# A nanobody against an IS200/IS605 transposase

The target is a bacterial transposase of the IS200/IS605 family, a group of enzymes that move mobile DNA.

Target sequence: MRRSFTQLWVHCVWATWDRTPLLVSDGERAVYVAIPAKCDDLGCEPLAIGGIADHVHLVVRIPATLAVARLMKEVKGASSHLVTHQISSGDFFKWHGSYGALTVGKDSVNAVKAYIERQEEHHNAVTIVADWEQCGTNEE

Starting nanobody: QVQLVESGGGLVQAGGSLRLSCAASGSSRRFFYMGWYRQAPGKQRELVAAIIGPTRTDYADSVKGRFTLSRDNAKNTVYLQMNSLKPEDTAVYYCNVVNYNDYWGQGTQVTVSS

Here is the predicted structure of the unmutated complex.
Amino acid sequence: MRRSFTQLWVHCVWATWDRTPLLVSDGERAVYVAIPAKCDDLGCEPLAIGGIADHVHLVVRIPATLAVARLMKEVKGASSHLVTHQISSGDFFKWHGSYGALTVGKDSVNAVKAYIERQEEHHNAVTIVADWEQCGTNEE
Amino acid sequence: QVQLVESGGGLVQAGGSLRLSCAASGSSRRFFYMGWYRQAPGKQRELVAAIIGPTRTDYADSVKGRFTLSRDNAKNTVYLQMNSLKPEDTAVYYCNVVNYNDYWGQGTQVTVSS
């Protein structure tokens, strides 16, 4: 069996339904645990996850055989399930149906990782990178 | 089935150090939440320190600069190095690890005498 050399990184970003600030307390914890755990299950290497109350960023190394749409479906499903069924929140939780995904070059991985790790700081200081905040449009 | 083995608690004089250890077994999967909570008599349980996701570590304000959380992914073990201990650090310390289920240790007593 032939083994190809790949280094494929994707920066994913997506929002809660209606940008409602749902990523708080136990819900935030559940999301930040379930997403990287699902990445591992899919053969991915999650490098950083972060966000503020209404959206999440993930930078992840993916295998060449994994469609980005499948990755997004799986991580949204696993995190939503954990929040609603295994950690009591008392409140509504739902992801927006769309997402943004950008390829990340090797030389940019550390910069994207650092940006994701400081999401609250960037949004408070208005030092956001607009192209990295594109969560997509309403789902058809 | 996940099992947690906690160790490293005990009695220490103020200004001393202890290192808590929590080894998780029964899972081949990494844990993306590993940390410590503590509960003093008559008080609510509070977060001390936790590793959340691949790179984030949170500390309670009362322990920043004195406590250091680390992990050994090969052993599924989290360590809490507690330096410059104070009598107010006296509590039962509980290990908490999460993958898709929430697991808690039985607790280990830390007592800091003046």

Numbering runs sequentially along each chain, without an antibody scheme. The target's site combines a helical face, where V33, P36 and A37 lie among the charged E28, R29, D40 and D41, with a strand running from P46 to G51. Both chains have an R29, so watch which one is meant.

All structures and binding outcomes here are computed predictions, not measurements. Each mutant is built on, and compared with, the best design so far, called the incumbent. Substitutions always refer to the binder.

## CDR1 and the helical face

Under F32L and D102T, the interface is predicted to become far weaker. In the incumbent, binder F32 rests on target P36, A37, D40 and P46, while binder D102 forms a salt bridge with target R29. The mutant cannot be placed reliably; losing the ring, the charge or both may be responsible.

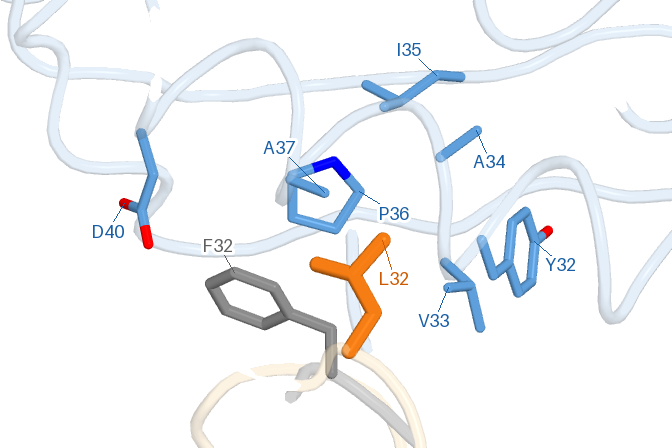
F32L overlaid on the earlier pose, with the old side chain gray, the new one orange, and target residues including P36, A37 and D40 blue. These views use one predicted model apiece and draw its polar contacts as dashes; the text goes by what most predictions agree on, which may be fewer bonds.

The pair F32Y and N96K helps predicted binding. Tyrosine keeps the phenylalanine's contacts, adds target V33 and hydrogen-bonds to target D40. Binder position 96 gives up a faint contact with target R29. The tyrosine is the likelier contributor, since its ring covers nonpolar surface while its hydroxyl suits a carboxylate. This mutant becomes the incumbent.

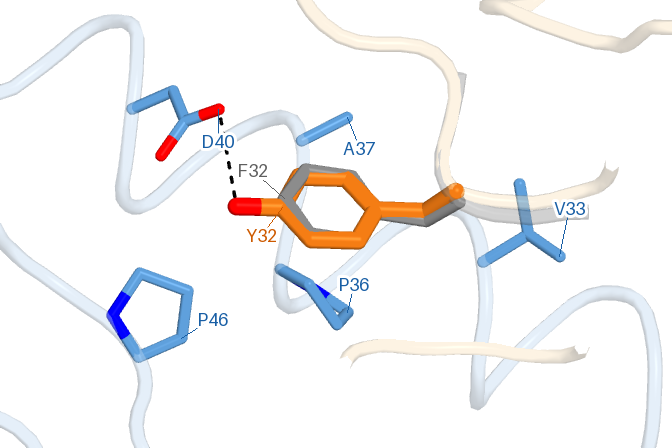
F32Y beside target V33, P36, A37, D40 and P46.

When Y32V and R56H are applied, contact with the target should weaken greatly. No dependable pose emerges. Valine lacks the tyrosine's reach and hydroxyl, and mostly neutral histidine is a poor replacement in binder R56's salt bridge with target E28.

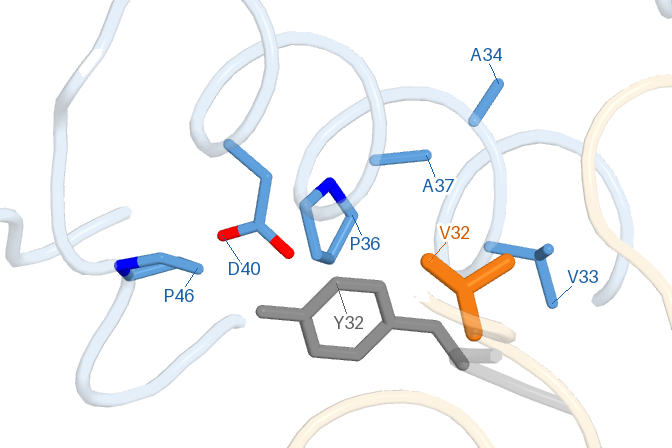
Y32V overlaid on the earlier pose near target V33, P36 and D40.

Under Y32N, V98I and Y100E, modelled binding is far worse. Binder V98 and Y100 only graze the incumbent's target surface, and the mutant's placement is uncertain. Plausibly, asparagine cannot replace the ring's packing, and glutamate is unwelcome near target D41.

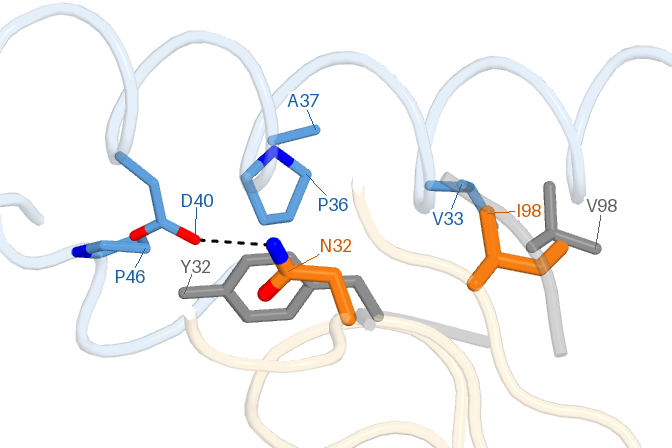
Y32N and V98I with target V33, P36, A37, D40 and P46.

## CDR3 and the flanking charges

With Y33I, D58K and Y100V, the computed interface becomes far weaker. Binder K58 gains a salt bridge with target E28, and V100 packs against target A37. However, the pose shifts: binder position 33 moves from target V33 to target Y32, and binder Y32 loses V33, A37 and its hydrogen bond to D40. The new contacts apparently do not repay these losses.

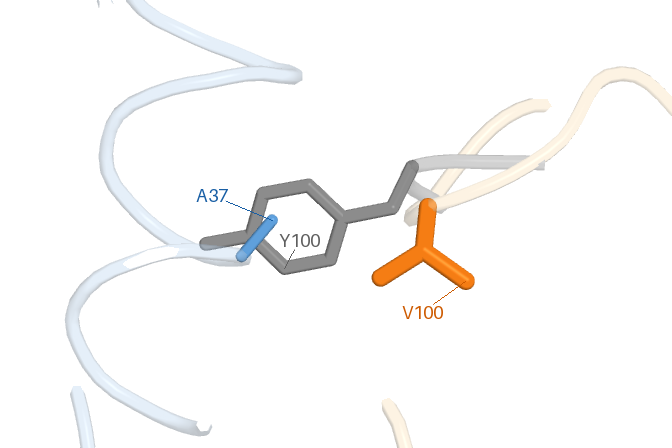
Y100V near target A37, with the old binder overlaid on the new pose.

Combining N99R and Y100R neither helps nor hurts predicted binding appreciably. Binder position 99, previously unengaged, now contacts target A37 and forms salt bridges with D40 and D41, while position 100 loses its light contacts. Exposed salt bridges often gain little, because both partners must shed water, which may apply here. The incumbent stays.

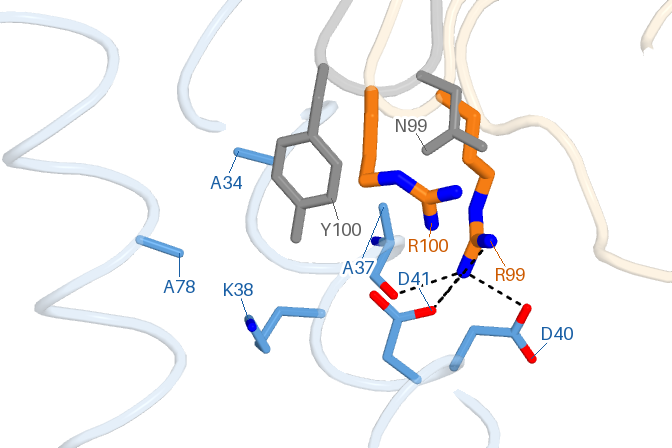
N99R and Y100R near target A37, D40 and D41.

Once R29N, D58Y and Y100S are introduced, contact should weaken sharply. Asparagine cannot preserve binder R29's salt bridge with target D41, serine offers less surface than tyrosine, and position 58 has no stable contact to lose. Without a trustworthy pose, the cause remains open.

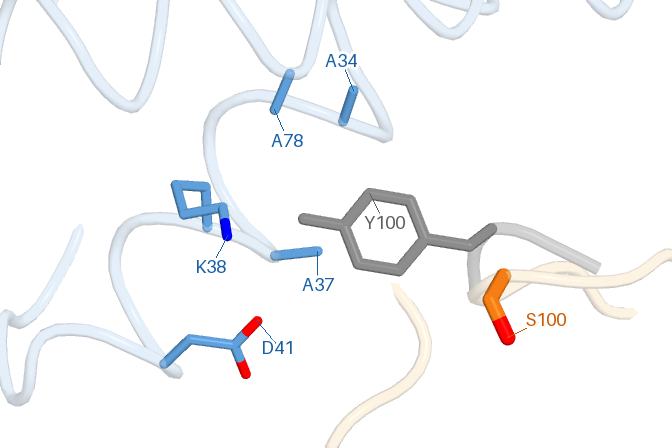
Y100S near target A34, A37, K38 and D41.

Under R56S, D58N and Y100N, predicted binding is far worse. The charge that pairs with target E28 disappears, along with the ring that brushes target A37. Either could matter, but the mutant cannot be positioned with confidence.

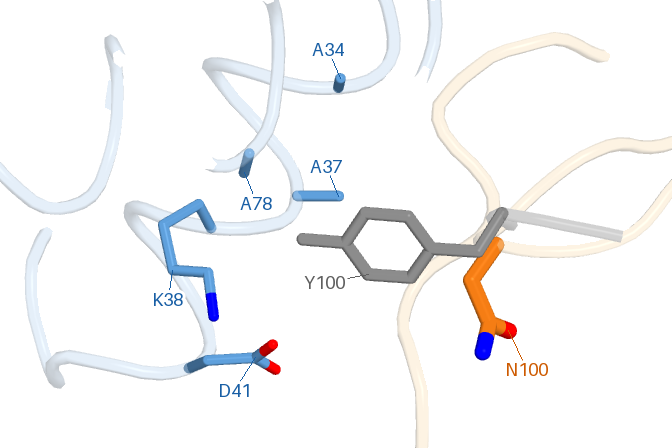
Y100N overlaid on the earlier pose near target A34, A37 and D41.

## Packing around V33 and A37

With G53L, K96N and V98M, the interface is expected to become stronger. Binder M98 packs against target R29, V33 and Q86, where valine only skimmed V33. Binder L53 lightly reaches target I49. Restoring N96 removes a positive charge near target R29, and binder D102's salt bridge to that arginine is regained. Longer reach and better charge matching may both contribute, and all three substitutions are kept.

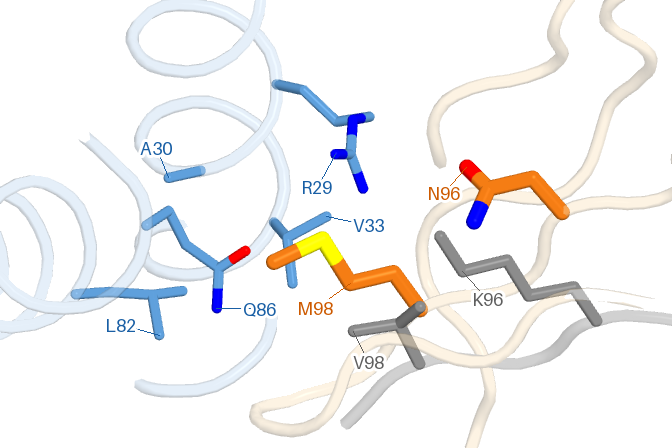
V98M and K96N near target R29, V33 and Q86.

The pair R29V and Y32W hurts predicted binding. Tryptophan covers the tyrosine's patch plus target P46 but lacks the hydrogen bond to D40, and valine forfeits the salt bridge with target D41. Although binder Y100 gains a hydrogen bond to D41, the polar losses seem to dominate.

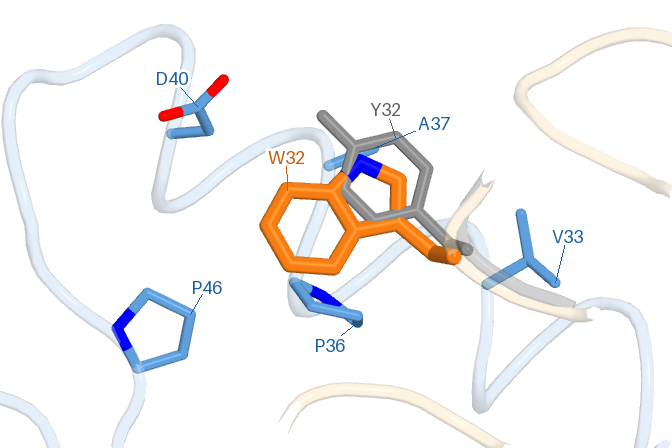
Y32W against target V33, P36, A37, D40 and P46.

When L53M, M98Y and D102N are applied, contact should weaken greatly. Position 53 keeps its light contacts, but binder Y98 packs only on target V33, losing R29 and Q86. The salt bridge from position 102 to target R29 becomes a hydrogen bond. A rigid ring may fit here less well than flexible methionine, though the lost charge could equally be responsible.

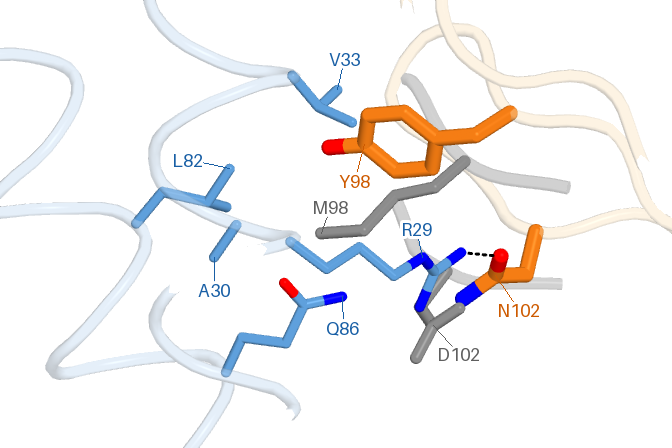
M98Y and D102N near target R29, V33 and Q86.

Under Y32M, Y33F and Y100R, modelled binding is far worse. Binder M32 loses target D40, and F33 loses target R29. Binder R100 trades packing on target A34, A37 and L82, plus a hydrogen bond to the K38 backbone, for a salt bridge with D41. Since R100 also appears in the earlier neutral mutant, the CDR1 changes are reasonable suspects.

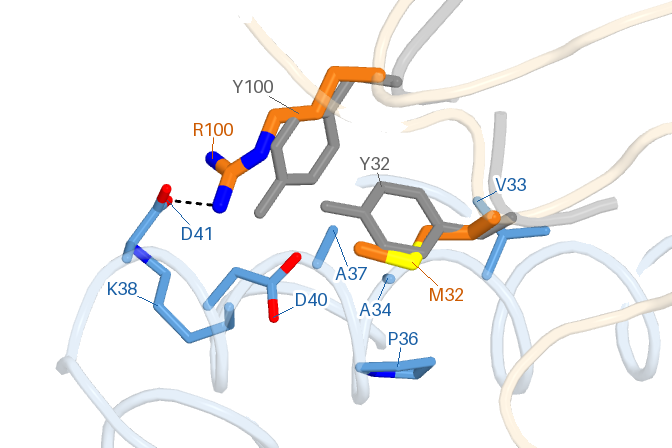
Y32M and Y100R near target V33, A37, D40 and D41.

With R30K, T55S and Y100I, the predicted interface becomes stronger. Binder K30 preserves the salt bridge with target D40, and S55 keeps the hydrogen bond to target E117 but not the packing. Binder I100 retains target A37 and L82, losing A34 and K38. The contacts do not explain the gain, but this mutant is the new incumbent.

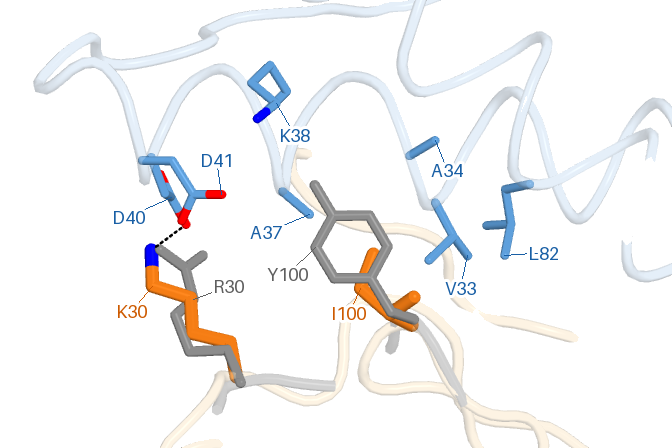
Y100I and R30K near target A37, D40 and L82.

## CDR2 and the strand

The combination P54Y, T57L and N101G helps computed binding. None of the new residues holds a stable contact, although binder P54 had covered target P46 through I49. Instead, binder L53 settles onto target P36, P46 and A48, suggesting that removing proline lets the loop rearrange. Binder R56 loses its salt bridge with target E28, and positions 33 and 100 lose some packing. All three substitutions carry forward.

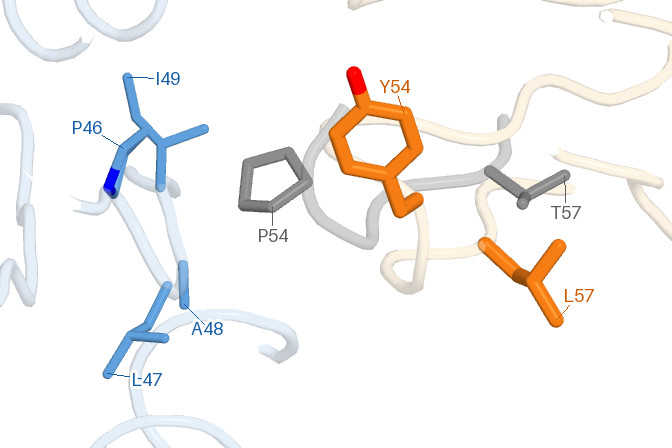
P54Y and T57L near target P46, L47, A48 and I49.

When Y32T and R56S are applied, contact should weaken. Threonine only brushes the helix and loses the hydrogen bond to target D40. Binder R56 now lies against target Y32 and E117 and hydrogen-bonds to the I49 backbone; serine keeps only E117. Both replacements are probably too short, and the incumbent stands.

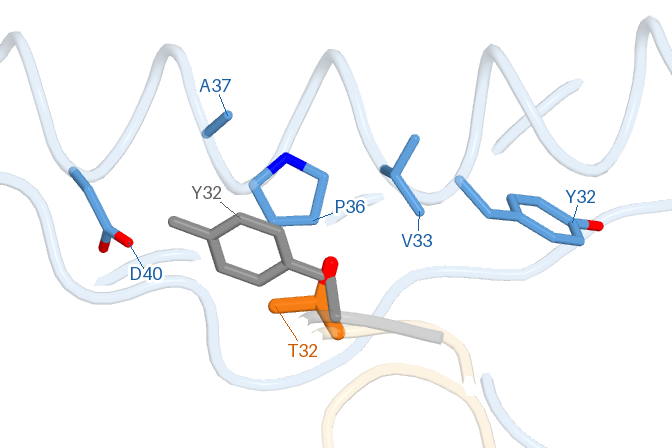
Y32T near target Y32, V33, P36 and D40.

## What the target favors

The best design carries R30K, F32Y, G53L, P54Y, T55S, T57L, V98M, Y100I and N101G. It is predicted to bind far better than the starting nanobody, with a confidently modelled interface.

Final sequence: QVQLVESGGGLVQAGGSLRLSCAASGSSRKFYYMGWYRQAPGKQRELVAAIILYSRLDYADSVKGRFTLSRDNAKNTVYLQMNSLKPEDTAVYYCNVMNIGDYWGQGTQVTVSS

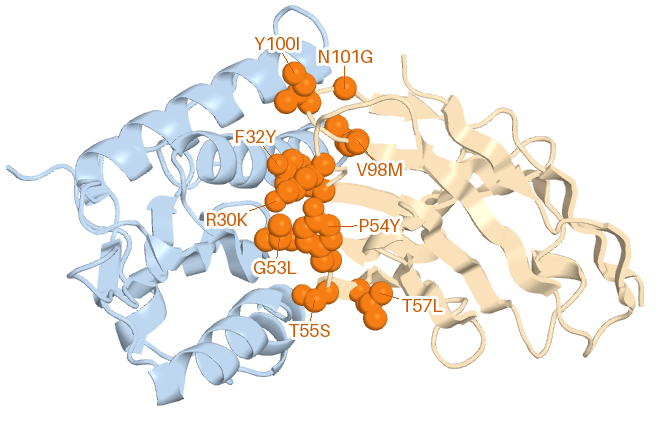
The final complex, with the target pale blue, the binder pale orange and side chains that differ from the start as orange spheres.

The predictions favor tyrosine at binder position 32, covering target V33, P36 and A37 while hydrogen-bonding to D40. They favor leucine at 53 against the target strand and methionine at 98 over target R29 and V33. Around this core, the binder's K30 pairs with target D40, its small polar S55 with K113 and E117, and its long R56 with the I49 backbone. The binder's Y33, N96 and acidic D102 surround target R29, while I52 rests on target Y32.

They argue against replacing binder Y32, shortening R56, neutralizing D102 or adding salt bridges at the expense of central packing. Because every mutant combines substitutions, these preferences remain inferences about individual positions.